A tryptophan sat in a helix at the edge of this site, beside strands that offered both hydrophobic and charged side chains. The target was ribonuclease P protein component 1 from Candidatus Woesearchaeota, and the binder was a nanobody. Every structure and binding outcome here was computed, and none came from experiment.

Target sequence: MSCNMPLVEQLLRGELIGLHARVVSSRNSYNAGIEGRVVYETRNTLTIQHGGREKRIIKKNCVLEFEFKNRRVIIKGDWLVARPEERTKSRVKLVK

Starting nanobody: EVQLVESGGGLVQAGGSLRLSCVASGITVSKDVNAWYRQPPGNERDWVATIIEGEPFYADSVKGRFTVSRDNAKNTLYLQMNSLEPEDTATYYCWDQDYDIWGQGTLVTVSS

Backbone model:
Amino acid sequence: MSCNMPLVEQLLRGELIGLHARVVSSRNSYNAGIEGRVVYETRNTLTIQHGGREKRIIKKNCVLEFEFKNRRVIIKGDWLVARPEERTKSRVKLVK
Amino acid sequence: EVQLVESGGGLVQAGGSLRLSCVASGITVSKDVNAWYRQPPGNERDWVATIIEGEPFYADSVKGRFTVSRDNAKNTLYLQMNSLEPEDTATYYCWDQDYDIWGQGTLVTVSS
Repeated sequence: MSCNMPLVEQLLRGELIGLHARVVSSRNSYNAGIEGRVVYETRNTLTIQHGGREKRIIKKNCVLEFEFKNRRVIIKGDWLVARPEERTKSRVKLVK
Repeated sequence: EVQLVESGGGLVQAGGSLRLSCVASGITVSKDVNAWYRQPPGNERDWVATIIEGEPFYADSVKGRFTVSRDNAKNTLYLQMNSLEPEDTATYYCWDQDYDIWGQGTLVTVSS
């Protein structure tokens, strides 16, 4: 556990697959309310298992609420726009 | 001691307006993430609006009617609520993500 790294930064650098996520706001209003376990990620999308269906969400222009380490964490989807292998590196700029 | 205190709630007729305030003490309000949530009677606490690095975001149910803002000089987060509807009736809570603290809430009742 990195007690010196903010929880948001830990989330942005970490594996998202397996986490519970909710789309709380999106420019595409049909995506608001999509909620479930993240099952896949690309540079520009997350796939969320919602109600037995896989829903692909564009990371840009949304706000996501994650359950992470028993905490609520709100982030901009824009901050996740990177290839998964690039995002999980120690690139602090993604948090700022 | 770190505290958030909401105020500005009350009884208002549908179509009316209220401005909620959340004053932080013992800290500077985070510039990263602050949010308003609401808990309707008998229901779960639900997200309303978030300000992230000065940029506001809103639940679909309040877009165009509510405005979130922050005054860093006054260490205060605001929620301007216009065109209020009975469905907006709830206790409104302020939340700071960095400290993971909630205010005690302010009750808003919108009569039909």

Numbering ran sequentially along each chain, without an antibody scheme. All replacements were made in the binder, each set on the running best, which was at first the starting nanobody.

## Variant 1

Of the starting design and the variant with Ile52 to Glu, Glu53 to Tyr, Trp95 to Gln and Asp100 to Trp, the starting design was by far the better predicted binder. No reliable complex emerged. Ile52 had rested against target Val63, Lys76 and Trp79, and Trp95 against target Arg72 and Ile74. Polar replacements plausibly weakened both hydrophobic patches.

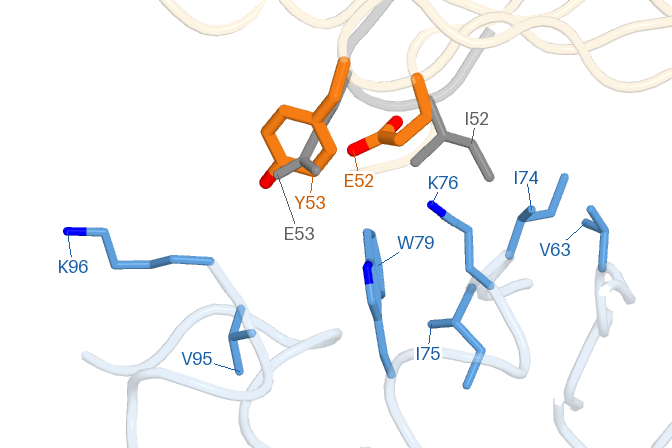
Ile52 to Glu and Glu53 to Tyr, overlaid on the earlier pose near target Val63, Lys76 and Trp79, with old side chains gray, new ones orange and target residues blue. Each close-up shows one of several predicted models, with close polar atoms joined by dashes; the description keeps to bonds found in a majority of the models.

## Variant 2

The sequence containing Phe57 to Ser, Tyr58 to Met and Asp98 to Ala was predicted to bind more loosely. Phe57 had covered target Val63, which the small serine only grazed, a likely cost. Binder Glu53 gained a salt bridge to target Lys76, but Gln97 lost its backbone hydrogen bond to target Arg71.

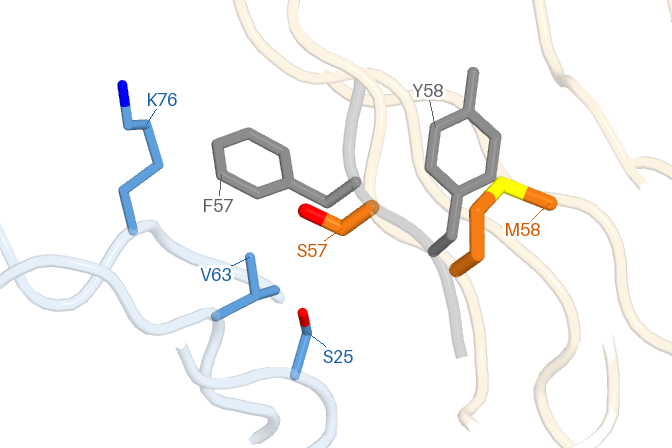
Phe57 to Ser and Tyr58 to Met, with target Ser25, Val63 and Lys76.

## Variant 3

Modelled together, Val33 to Tyr, Thr50 to Pro, Phe57 to Met and Asp100 to Gly appeared to impair binding severely. The binder's placement became uncertain. Val33 and, more lightly, Thr50 had touched target Ile74. Tyrosine may have crowded that spot, and proline may have distorted the binder's strand.

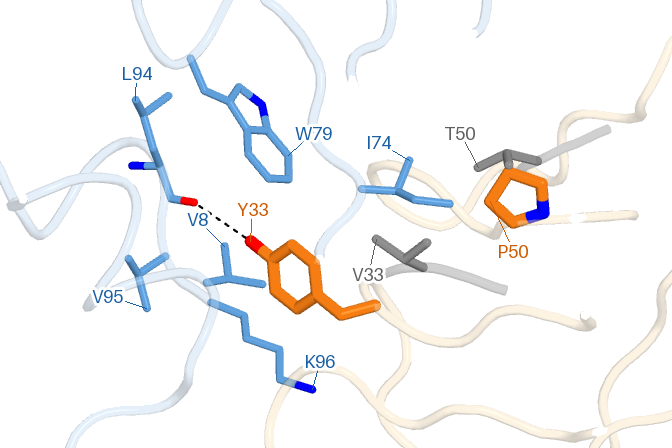
Val33 to Tyr and Thr50 to Pro, near target Ile74 and Trp79.

## Variant 4

As for Glu55 to Asp, Trp95 to Met and Gln97 to Ile, the binder ended up much worse in predicted binding, with no dependable pose. Gln97 had hydrogen-bonded to the backbone of target Ile74, which an isoleucine side chain cannot do. Methionine also lacked the broad ring that Trp95 had laid against target Arg72.

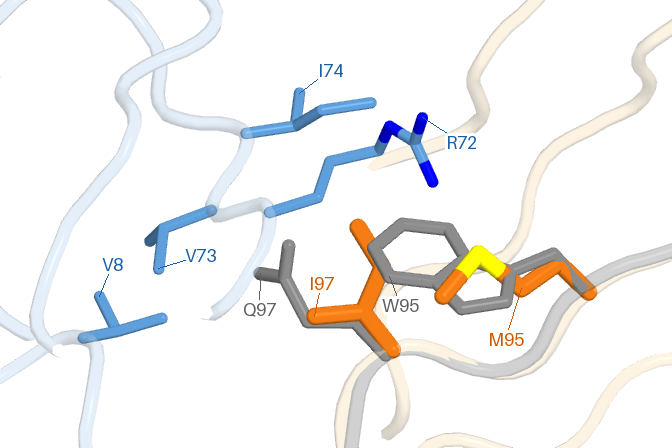
Gln97 to Ile and Trp95 to Met, overlaid on the earlier pose by target Arg72 and Ile74.

## Variant 5

With Lys31 to Asn, Asp32 to His, Phe57 to Tyr and Asp100 to Asn, predicted affinity increased, and this variant became the running best. Tyr57 kept a ring on target Val63. Asn100 stayed against target Arg71 without the former salt bridge, and binder Glu53 took over from Glu55 in pairing with target Lys76. Binder positions 31 and 32 made no lasting contact. These contacts did not explain the gain.

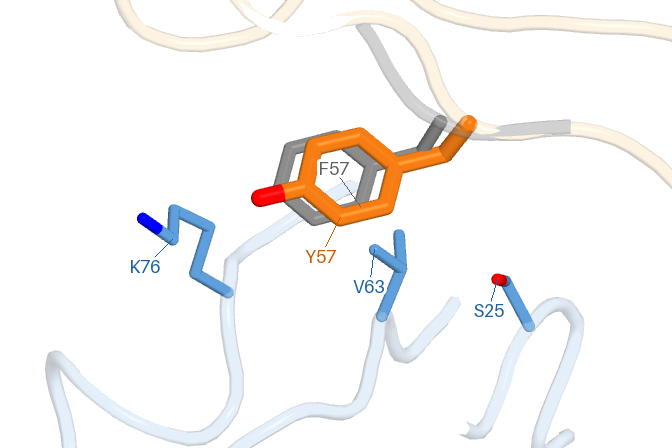
Phe57 to Tyr, with target Ser25, Val63 and Lys76.

## Variant 6

Tyr57 to Leu, Trp95 to Phe and Asn100 to Asp marked a large predicted regression from the running best. Leu57 still met target Val63, and Asp100 restored the bridge to target Arg71. Phe95, however, only brushed target Arg72, and both it and Gln97 ceased to pack on target Ile74. The smaller ring probably left this patch underfilled, although binder Trp47 gained contact there.

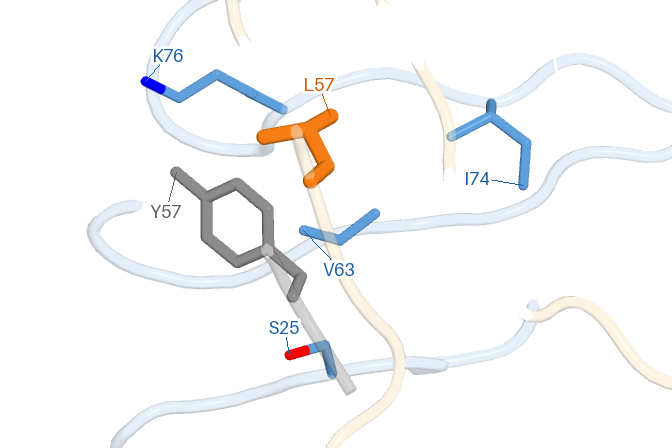
Tyr57 to Leu, with target Val63, Ile74 and Lys76.

## Variant 7

Between the running best and the variant with Glu53 to Ile, Tyr57 to Phe and Asn100 to Val, prediction strongly preferred the running best. The variant found no convincing pose. Glu53 had paired with target Lys76 while lying against Trp79, and isoleucine could offer no such charge. Phe57 was a less likely cause, having served in the starting design.

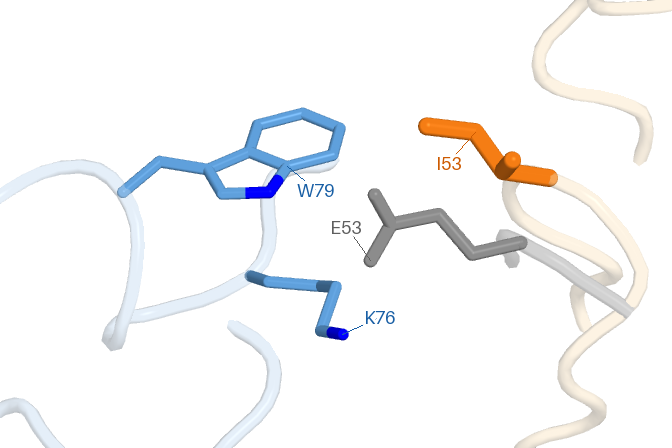
Glu53 to Ile, beside target Lys76 and Trp79.

## Variant 8

The sequence containing Val33 to Pro, Tyr57 to Ile and Tyr58 to Gly bound far more loosely in the model, and its position was unresolved. It gave up the aromatic ring over target Val63. Proline, at a position facing target Ile74, and flexible glycine may also have altered the binder's backbone.

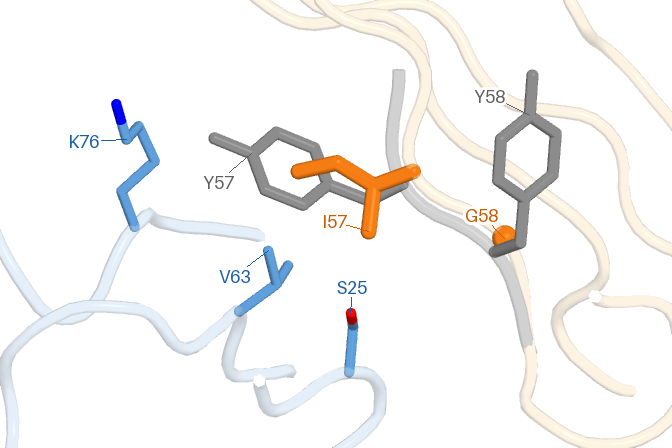
Tyr57 to Ile and Tyr58 to Gly, overlaid on the earlier pose near target Ser25 and Val63.

## Variant 9

The set Glu53 to Tyr, Trp95 to Tyr, Gln97 to Leu and Asn100 to Gln was computed to impair binding greatly. No trustworthy arrangement remained. The charge facing target Lys76, the large ring on target Arg72 and the amide that bonded to the target Ile74 backbone all went at once, so their costs could not be separated.

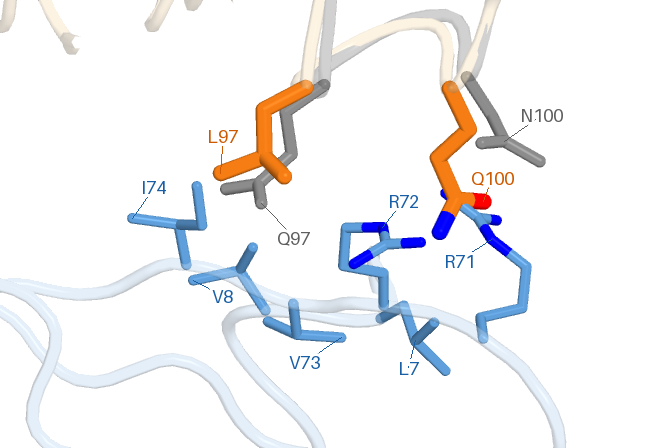
Gln97 to Leu and Asn100 to Gln, overlaid on the earlier pose along target Arg71 to Ile74.

## Variant 10

After Thr50 to Leu, Ile52 to Ser, Glu53 to Ser and Ala59 to Gly, the binder was expected to bind much worse, and it could not be placed with confidence. Ile52 and Glu53 had together covered target Lys76 and Trp79. Two short serines probably supplied neither the hydrophobic surface nor the charge suited to that pair.

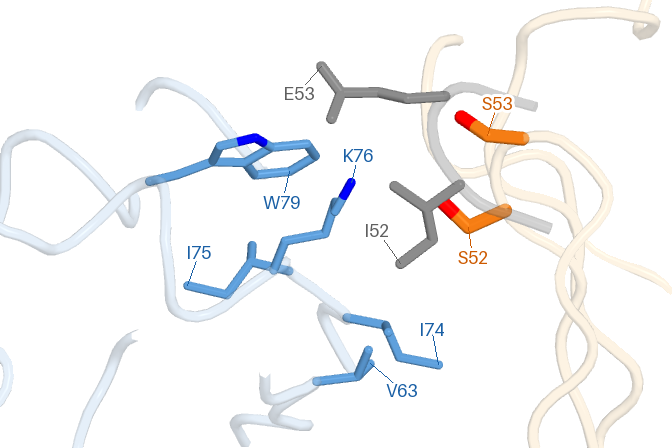
Ile52 to Ser and Glu53 to Ser, near target Val63, Lys76 and Trp79.

## Variant 11

With Val29 to Ile, Tyr57 to Phe and Asn100 to Asp, predicted affinity was roughly maintained, and the running best stood. Phe57 lay against target Val63 and Lys76, while Ile29 stayed clear of the interface. Asp100 bridged to target Arg71, and binder Glu55 to target Lys76. The extra salt bridges brought no net gain, perhaps because pairing charges also costs them their hydration.

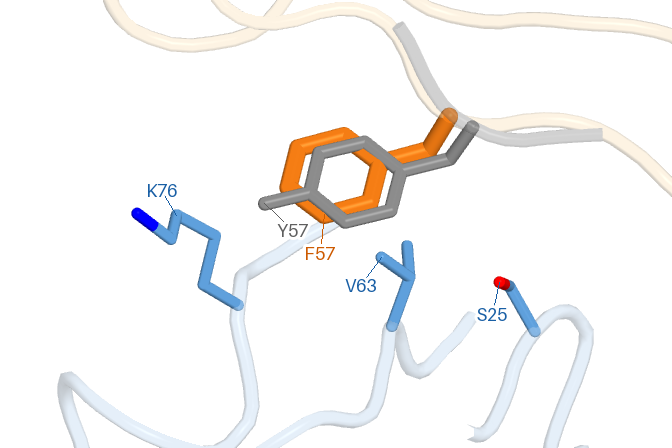
Tyr57 to Phe, with target Ser25, Val63 and Lys76.

## Variant 12

Thr28 to Asp, Val33 to Thr and Ala59 to Met gave a predicted improvement and were carried forward. Asp28 made no stable contact, Thr33 lost the valine's hold on target Ile74, and Met59 skimmed target Val24 as alanine had. The contacts offered no clear reason for the gain.

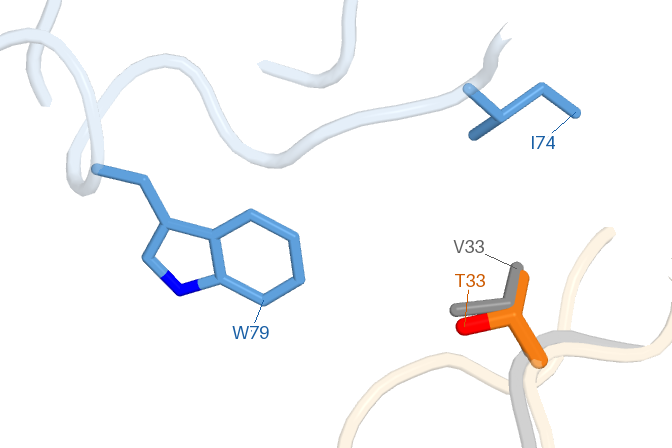
Val33 to Thr, near target Ile74 and Trp79.

## Variant 13

Of the running best and the variant with Thr50 to Asp, Tyr58 to Phe, Gln97 to His and Asn100 to Thr, the former was much the better predicted binder. The variant had no credible pose. Aspartate put a charge near hydrophobic target Ile74, and histidine may have been unable to reproduce the glutamine's hydrogen bond to that residue's backbone.

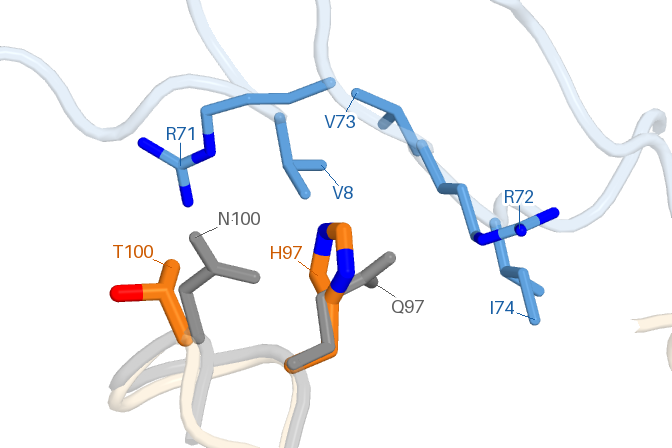
Gln97 to His and Asn100 to Thr, overlaid on the earlier pose by target Arg71 and Ile74.

## Variant 14

The sequence containing Thr50 to Lys, Tyr57 to Asn, Tyr58 to Pro and Asn100 to Glu was predicted to bind far more loosely, with no settled orientation. Asparagine removed the ring that by now lay across target Ser25 and Val63. Lysine brought a long, charged side chain toward target Ile74, probably a poor match.

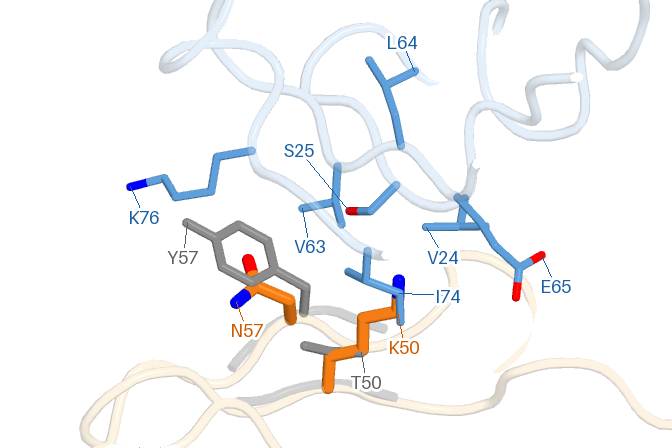
Tyr57 to Asn and Thr50 to Lys, overlaid on the earlier pose near target Ser25, Val63 and Ile74.

## Variant 15

When Ala35 to Ser, Thr50 to Leu, Ile52 to Tyr and Tyr58 to Phe were modelled, binding appeared badly impaired and the pose was unreliable. Ile52 had fitted against target Ile75, Lys76 and Trp79, and Thr50 had just reached target Ile74. Both successors were larger, so crowding was a plausible cause.

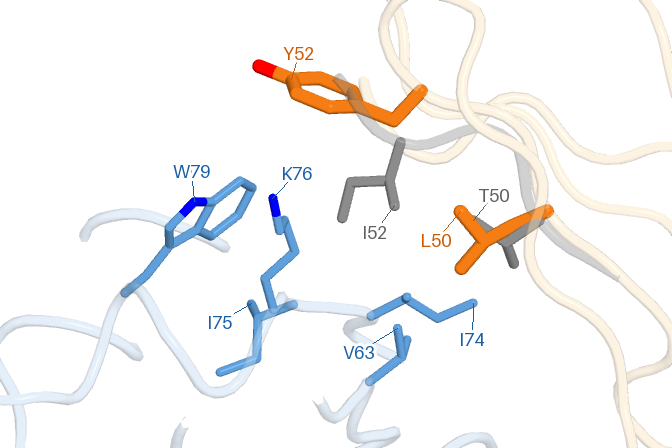
Ile52 to Tyr and Thr50 to Leu, overlaid on the earlier pose by target Ile74, Lys76 and Trp79.

## Variant 16

As for Ala35 to Val, Thr50 to Tyr and Tyr57 to Arg, predicted binding ended up far worse, without a well-defined complex. Ala35 and Thr50 had both lightly touched target Ile74, and there may have been little room to enlarge them. Arginine also replaced the ring over target Val63 with a flexible, charged chain.

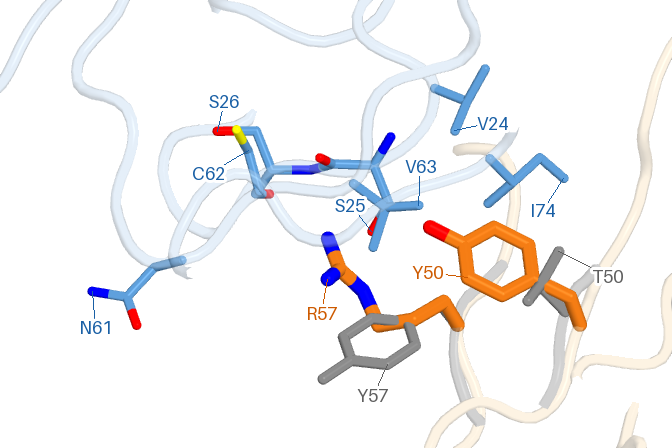
Tyr57 to Arg and Thr50 to Tyr, overlaid on the earlier pose near target Ser25, Val63 and Ile74.

## Variant 17

With Ala35 to Arg, Thr50 to Asp, Tyr58 to Gly and Asn100 to Glu, computed affinity decreased sharply, and no firm pose was found. Two charges replaced the small neutral residues bordering target Ile74. Burying them against a hydrocarbon side chain would probably have been costly.

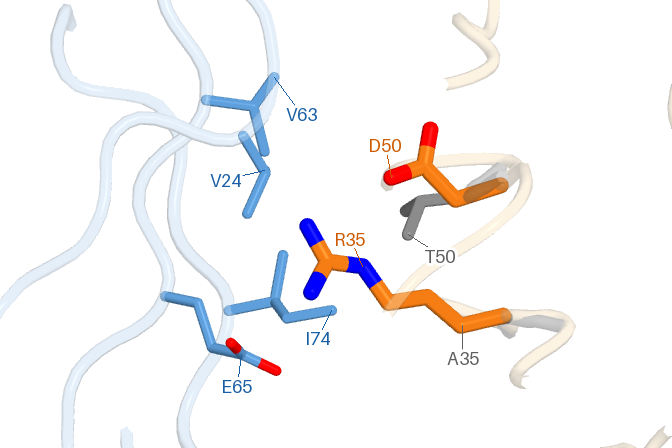
Ala35 to Arg and Thr50 to Asp, overlaid on the earlier pose near target Glu65 and Ile74.

## Variant 18

Val29 to Ile, Tyr57 to Phe, Met59 to Ala and Asn100 to Asp amounted to a predicted regression. Salt bridges to target Arg71 and Lys76 returned, but Phe57 no longer packed on target Ser25, and Ala59 lost the light touch on target Val24. The three replacements other than Ala59 had been neutral together in variant 11, which hinted that Met59 mattered, although the background differed.

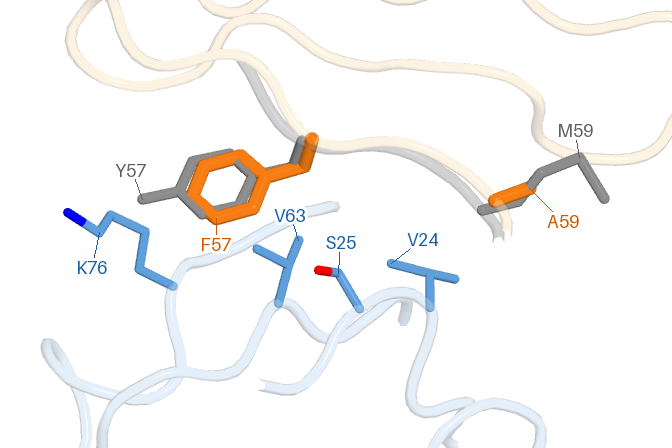
Tyr57 to Phe and Met59 to Ala, with target Val24, Ser25 and Val63.

## Variant 19

Of the running best and the variant with Pro56 to Thr, Tyr57 to Trp, Tyr58 to Ser and Asp98 to Tyr, the better predicted binder was the variant, which was kept. Trp57 spread over target Ser25, Ser26, Arg27, Asn61, Cys62 and Val63, and Ser58 formed a backbone hydrogen bond with target Ser25. Thr56 remained out of contact.

Tyr98 reached target Pro6 and Lys96, where aspartate had made no stable contact. Binder His32 also met that lysine, and Thr33 bonded to it backbone to backbone while packing on target Ile74, a contact that binder Tyr37 lost. The broader interface probably explained the gain, though no single replacement was isolated.

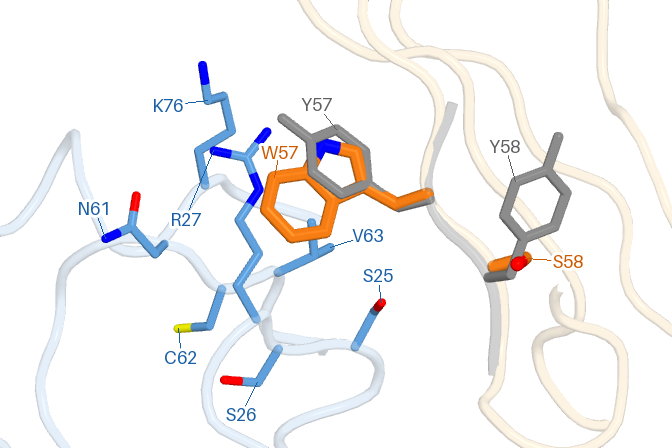
Tyr57 to Trp and Tyr58 to Ser, with target Ser25, Arg27, Asn61 and Val63.

## The resulting design and its site

Variant 19 was the best overall, with a confidently modelled interface and predicted binding far better than that of the start. It combined the replacements of variants 5, 12 and 19.

Final nanobody: EVQLVESGGGLVQAGGSLRLSCVASGIDVSNHTNAWYRQPPGNERDWVATIIEGETWSMDSVKGRFTVSRDNAKNTLYLQMNSLEPEDTATYYCWDQYYNIWGQGTLVTVSS

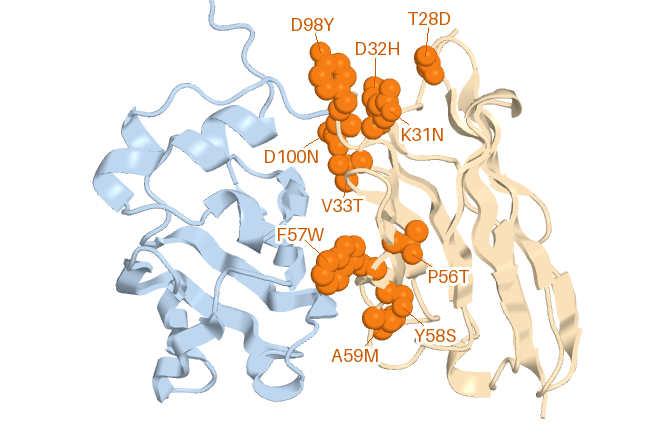
The whole final complex, with the target pale blue, the binder pale orange and side chains that differ from the start as orange spheres.

The predictions favored a binder built around target Ile74, with the large ring of Trp95 against it and the amide of Gln97 bonded to its backbone. Target Lys76 and Trp79 were suited by hydrophobic Ile52 beside acidic Glu53 and Glu55. Target Ser25 and Val63 favored an aromatic residue at binder position 57, tryptophan covering the most, while Tyr98 extended the interface to target Pro6 and Lys96. Neutral Asn100 sufficed against target Arg71.

The binder's framework, never varied, supplied the rest: Trp47 on target Val24 and Ser25, Tyr37 and Trp102 on target Arg72, a hydrogen bond from Tyr37 to target Glu65, and a salt bridge from Asp46 to target Arg22.

The predictions disfavored bulk or charge at binder positions 35 and 50, nonaromatic residues at 57, and every replacement tried at 52, 53, 95 and 97. Because replacements always came in groups, each of these cautions remained an inference.